The target is the chemotaxis protein CheW from Bacillaceae: MSEAVEQVTKHIVFKLDTEYYGIPVESVGSIERVQKITRVPNTKPYMKGVMNLRGIITPIIDLRKKFGLESIDFDDQTRILIVQLQDMTVGFIVDEANDVIDLGSSTIEPPPEAFNSTHVDYIKGVTKENNRLIVLLDLEKVLHEEEELASNQS

The starting binder is a nanobody: EVQLVESGGGLVQAGGSLRLSCAASGFTSDSPIQYWYRQAPGKQRVVVASIDSDGDTEYSNSVKGRFTISRDNAKNTVYLQMNSLKPEDTAVYYCARVEVDGILVKYHWGQGTQVTVSS

The site on CheW combines nonpolar strand residues, including Val50, Ile57 and Pro59, with a loop from Lys36 to Asn42 and a helix carrying Glu146 and Ala150. The nanobody meets it with all three CDR loops and part of its framework. Numbering is sequential along each chain and follows no antibody scheme.

All structures and binding effects here are computed, not measured. Each variant is built on the best design so far, the incumbent, and judged against it.

After Tyr35→Lys in CDR1 and Asp54→Ile in CDR2, how well does this nanobody bind?

Result: Far less well, by prediction. In the incumbent, Tyr35 rests against target Ile57 and Asp54 forms a salt bridge with target Arg39. The variant cannot be placed reliably on CheW. A charge beside a nonpolar residue and a lost ion pair are both plausible causes.

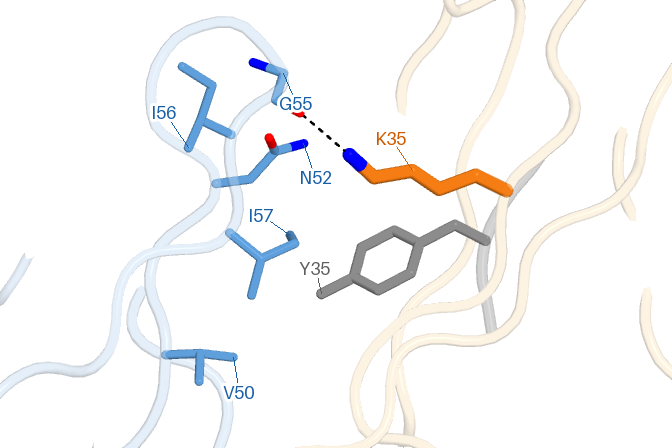
Tyr35→Lys, with the old side chain in gray, the new in orange, and target residues including Asn52, Gly55 and Ile57 in blue. The close-ups each come from a single predicted structure, whose polar contacts are dashed; some don't hold up in repeat predictions, and the text doesn't count them.

Should Gly102→Val and Leu104→Gln, both in CDR3, go into the affinity-maturation round?

Result: No; they are predicted to undermine binding. Gly102 only grazes target Met47 and Pro59, whereas valine reaches target Lys44 and Glu146. Glutamine keeps leucine's contact with target Ala150. CDR1 gains some packing, but binder Tyr107 loses its hydrogen bond to the target Ile57 backbone, and binder Val47 and Glu58 lose packing, suggesting that the whole nanobody shifts.

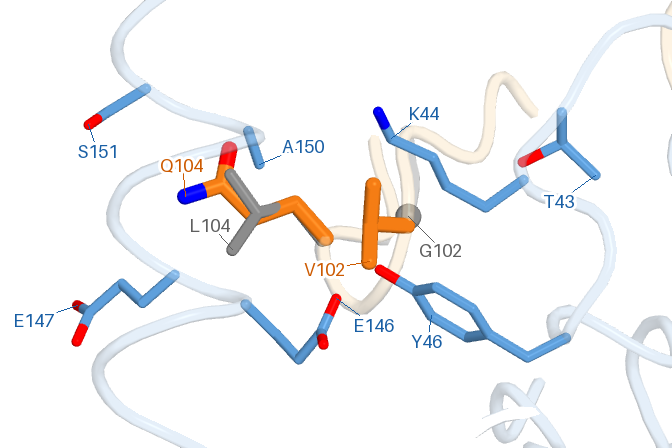
Gly102→Val and Leu104→Gln, with target Lys44, Glu146 and Ala150.

Say we engineer Asp54→Trp into CDR2 and Val100→Trp into CDR3. Gain, loss, or no real change in binding?

Result: A large predicted loss, with no dependable binding arrangement. In the incumbent, Val100 fits against target Val40 and Val50, where tryptophan may be too bulky. Replacing Asp54 also removes the charge that pairs with target Arg39, so either mutation could be responsible.

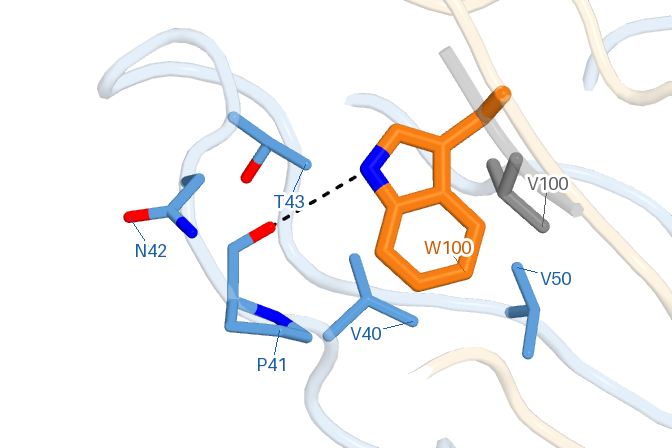
Val100→Trp, with target Val40, Pro41 and Val50.

After Tyr107→Asn alone in CDR3, how well does the nanobody bind?

Result: It is expected to bind far less well. Tyrosine both lies against target Ile57 and hydrogen-bonds to its backbone, while asparagine yields no trustworthy complex. Asparagine can form hydrogen bonds too, but it probably lacks the reach and the broad ring surface to do both jobs.

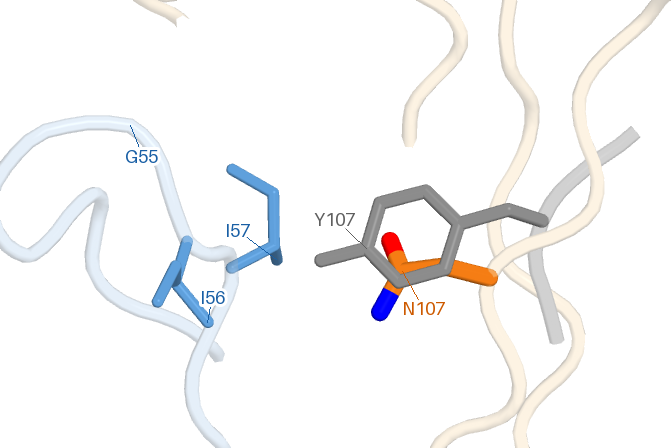
Tyr107→Asn, with target Gly55, Ile56 and Ile57.

Do Ile103→Arg and Tyr107→Lys, both in CDR3, belong in the maturation round?

Result: No; predicted binding falls sharply, and the nanobody's placement becomes uncertain. Ile103 sits against target Met88, Val90, Glu146 and Glu147. Arginine might suit the glutamates but hardly their nonpolar neighbours. Losing Tyr107's hold on target Ile57 could also explain the drop by itself.

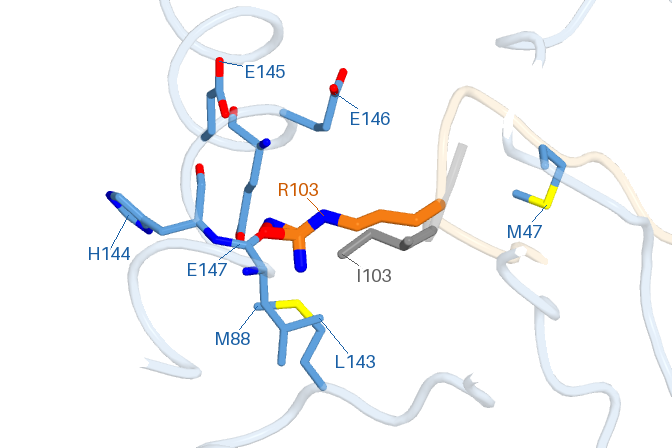
Ile103→Arg, with target Met88, Leu143, Glu146 and Glu147.

Suppose we put Asp52→Thr into CDR2 and Tyr107→Leu into CDR3. Gain, loss, or no real change?

Result: A large computed loss. Asp52 lies against target Thr38 in the incumbent, but the variant's structure is too uncertain to show what threonine does. Leucine is nonpolar like target Ile57, yet its side chain cannot supply tyrosine's hydrogen bond, hinting that nonpolar character alone is insufficient here.

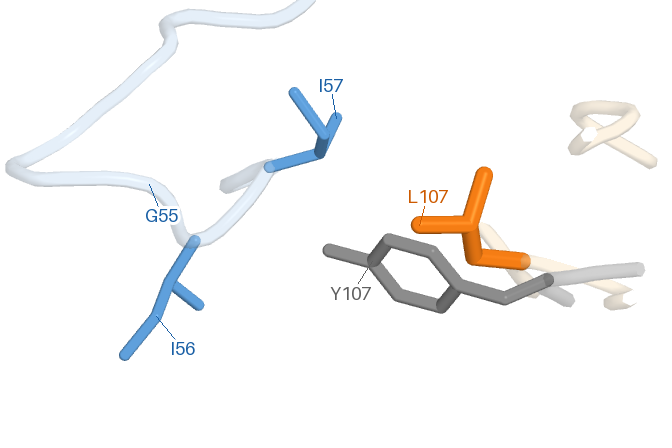
Tyr107→Leu, with target Gly55, Ile56 and Ile57.

With Val100→Leu and Asp101→Asn in CDR3, how well does the nanobody bind?

Result: Less well than before, as modelled. Leucine keeps valine's contacts with target Val40 and Val50 and adds Pro59. Asparagine stays against target Ala150, as aspartate does, and adds a hydrogen bond to its backbone. These richer contacts do not explain the decline.

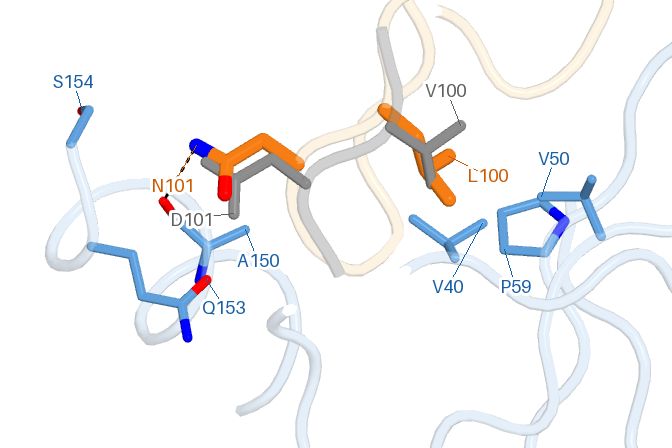
Val100→Leu and Asp101→Asn, with target Val40, Val50, Pro59 and Ala150.

Should the CDR3 pair Leu104→Trp and Tyr107→Trp go forward?

Result: No; it is predicted to weaken binding. Binder position 104 trades target Ala150 for Glu147. Trp107 still covers target Ile57 but lacks the backbone hydrogen bond. CDR2 also rearranges, gaining salt bridges to target Lys36 while losing packing there and at target Pro41. An aromatic ring at 107 may preserve part of tyrosine's role, since this setback is milder than the earlier ones involving that position.

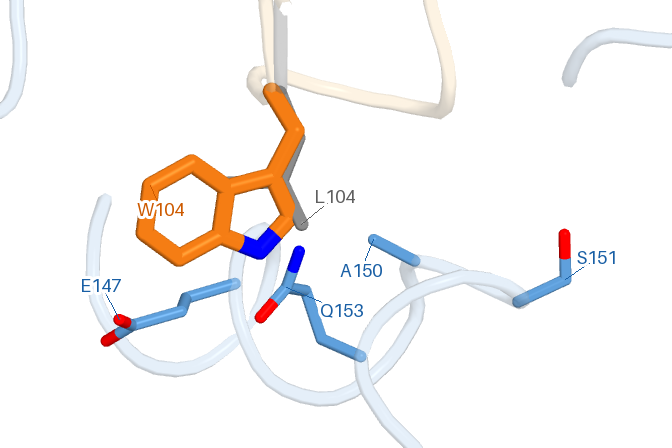
Leu104→Trp, with target Glu147, Ala150 and Ser151.

Say we engineer Pro32→Tyr into CDR1. Gain, loss, or no real change?

Result: A predicted gain, and this variant becomes the incumbent. Proline has no lasting contact with CheW, and tyrosine only brushes target Val40 and Pro41. Next door, however, binder Ser31 gains a hydrogen bond to the target Pro41 backbone. Removing proline's rigid ring may let the loop settle into that bond.

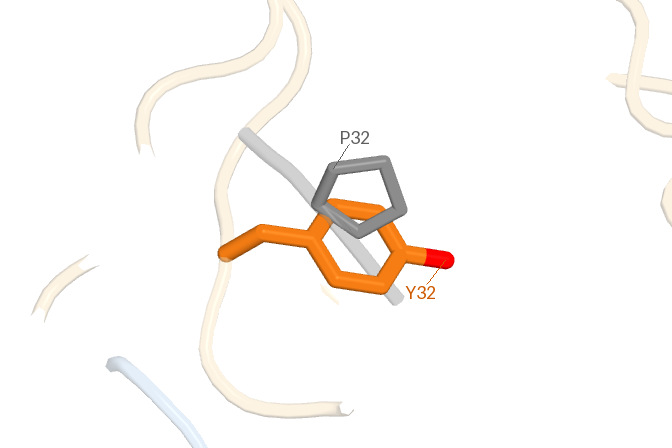
Pro32→Tyr, with no target residue near enough to be drawn.

After Asp52→Leu in CDR2 and Ile103→Leu in CDR3, how well does the nanobody bind?

Result: Far less well, by prediction. Asp52 now only skims target Arg39, while leucine presses against both it and target Thr38. Leu103 keeps target Val90 and finds Leu143, but gives up Met88, Glu146 and Glu147. Binder Val100 also leaves target Val50, and binder Asp101 and Leu104 leave target Ala150. The altered branching at 103 may unseat CDR3, though neither mutation is tested alone.

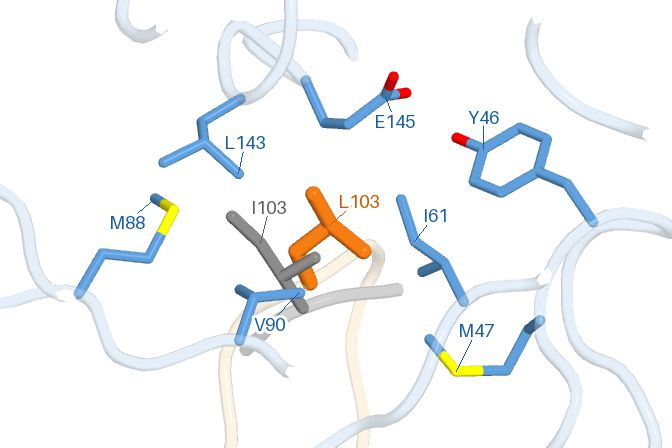
Ile103→Leu, with target Met88, Val90 and Leu143.

Should Asp30→Ser in CDR1 and Asp101→His in CDR3 enter the maturation round?

Result: Yes; they are predicted to boost binding, and both join the incumbent. Asp30 hovers at the edge of target Pro41 and Asn42, whereas serine hydrogen-bonds to that asparagine. Histidine loosens aspartate's contact with target Ala150 and just reaches target Ser154. The new bond may help, as may shedding negative charge near an acidic target helix.

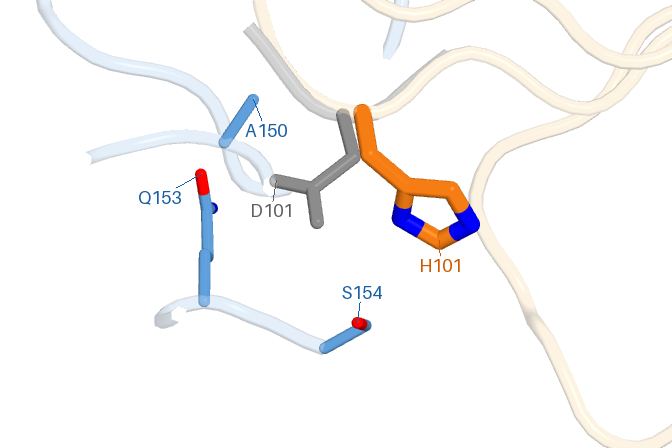
Asp101→His, with target Ala150, Gln153 and Ser154.

Suppose we introduce Ser29→Phe in CDR1. Gain, loss, or no real change?

Result: A large modelled loss. Neither residue makes sustained contact with CheW, but neighbouring binder Ser30 loses its hydrogen bond to target Asn42. The bulky ring may reshape the loop, although the contacts account poorly for so steep a fall.

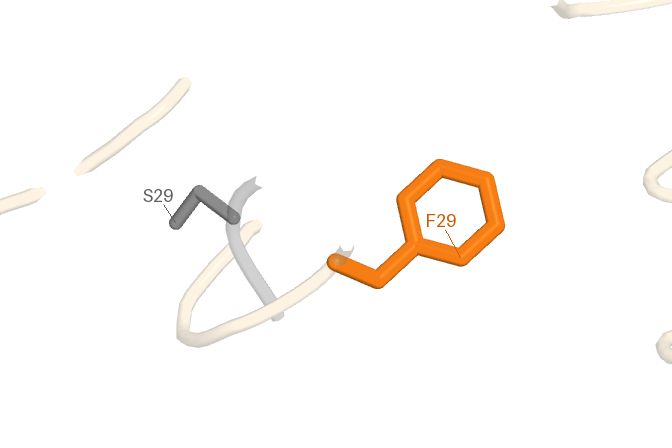
Ser29→Phe, with no target residue near enough to be drawn.

After Asp52→Ser and Glu58→Asp in CDR2, how well does the nanobody bind?

Result: Better than before, by prediction, so both mutations are carried forward. Asp52 leans on target Thr38, and Glu58 lies along target Lys36 in a salt bridge. Their shorter replacements make only glancing contact, and binder Asp56 takes over the pairing with target Lys36. A less crowded, less acidic CDR2 may fit this target loop more comfortably.

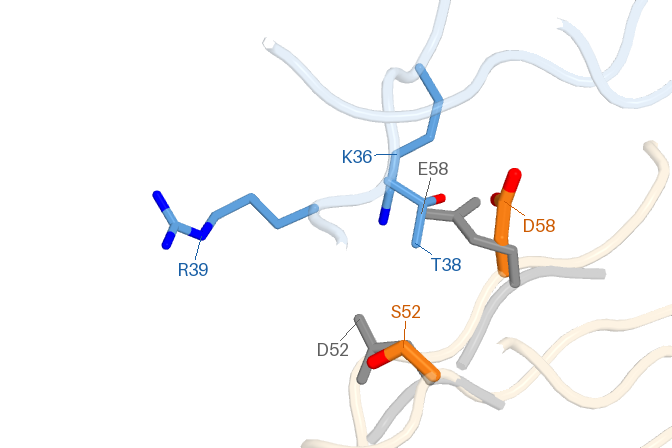
Glu58→Asp and Asp52→Ser, with target Lys36, Thr38 and Arg39.

Are Tyr35→Ile in CDR1 and Val105→Trp in CDR3 worth taking into maturation?

Result: No; computed binding suffers badly. Isoleucine retains little of tyrosine's contact with target Ile57. Tryptophan keeps valine's partner, target Pro59, and spreads over target Val50, Ile57 and Thr58. Despite further gains elsewhere, the binder's framework Tyr37 loses both its packing and its backbone hydrogen bond at target Gly55. The added surface apparently cannot make up for the original fit.

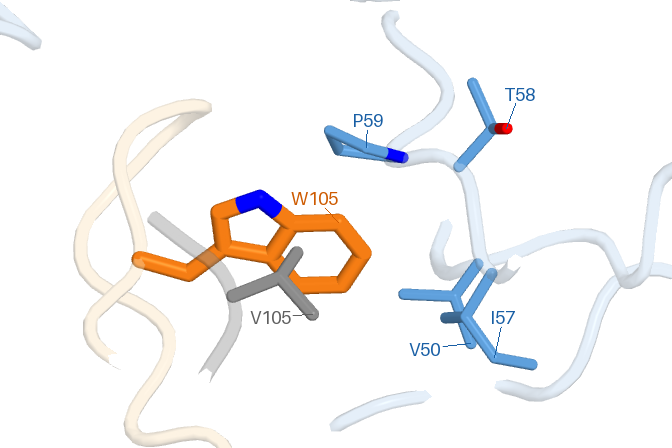
Val105→Trp, with target Val50, Ile57, Thr58 and Pro59.

Say we engineer Tyr35→Arg into CDR1 and Gly102→Lys into CDR3. Gain, loss, or no real change?

Result: A large predicted loss. Arginine keeps tyrosine's contact with target Ile57 and hydrogen-bonds to target Asn52 and the Gly55 backbone, but binder Val47 and Tyr37 lose those same two partners. Where glycine scarcely meets CheW, lysine lies against target Leu149 and Lys44, bringing positive charges together. Both framework displacement and repulsion could contribute.

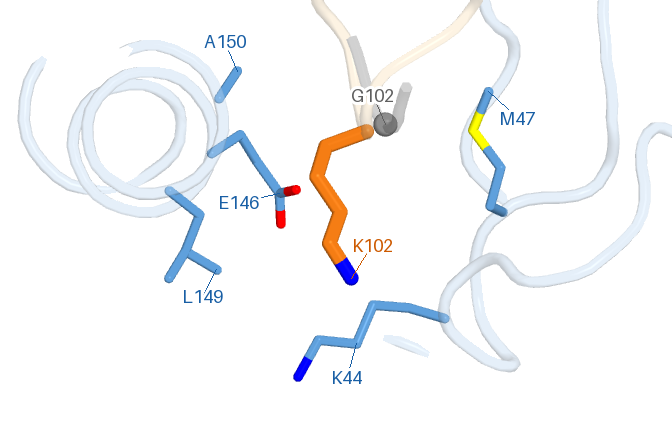
Gly102→Lys, with target Lys44, Met47 and Leu149.

After Ser31→Arg in CDR1 and His101→Ser in CDR3, how well does the nanobody bind?

Result: About as well as before, as modelled, so the incumbent stays. Arginine gives up serine's bond to the target Pro41 backbone, but contacts target Val40, Asn42 and Gln153, bonding to the backbone of the last. Ser101 replaces histidine's faint touch with hydrogen bonds to target Gln153 and the Ala150 backbone, while binder Ile33 leaves target Thr38. The exchanges seem to cancel.

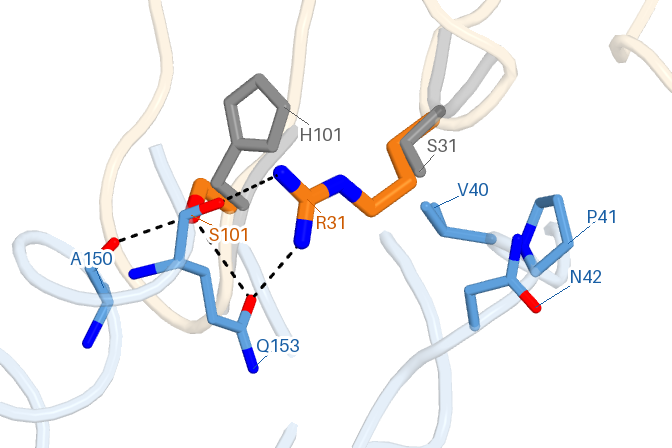
Ser31→Arg and His101→Ser, with target Pro41, Asn42, Ala150 and Gln153.

The best design overall carries Asp30→Ser, Pro32→Tyr, Asp52→Ser, Glu58→Asp and Asp101→His. Its interface is modelled with confidence, and it is predicted to bind far better than the starting nanobody.

Its sequence is: EVQLVESGGGLVQAGGSLRLSCAASGFTSSSYIQYWYRQAPGKQRVVVASISSDGDTDYSNSVKGRFTISRDNAKNTVYLQMNSLKPEDTAVYYCARVEVHGILVKYHWGQGTQVTVSS

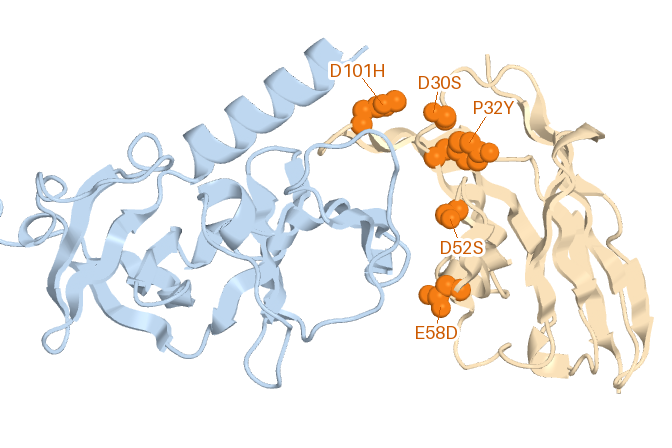
The final complex, with CheW in pale blue, the nanobody in pale orange and the mutated side chains as orange spheres.

What, then, does CheW want from a binder? Around target Gly55 and Ile57, the predictions favor tyrosines at binder positions 35, 37 and 107, with the last two also hydrogen-bonding to the target backbone. The evidence is firmest for Tyr107, the only one replaced on its own. In CDR3 they favor compact, branched nonpolar side chains: Val98 on target Ile57, Val100 on target Val40 and Val50, Ile103 by target Met88 and Val90, Leu104 on target Ala150, and Val105 on target Pro59.

Along the target loop, the predictions favor small polar partners: binder Ser30 for target Asn42, binder Ser31 for the target Pro41 backbone, and binder Asp56 for target Lys36. Supporting them in the binder are tyrosine instead of proline at 32 and short side chains at 52 and 58.

The predictions argue against replacing binder Tyr107 or putting a bulky ring at 29. Less directly, because those mutations come in pairs, they argue against replacing binder Tyr35, Asp54 or Ile103 and against enlarging positions 100, 102 or 105. Extra contacts alone are a poor guide, especially when they come at the cost of the tyrosines' hydrogen bonds to the target backbone.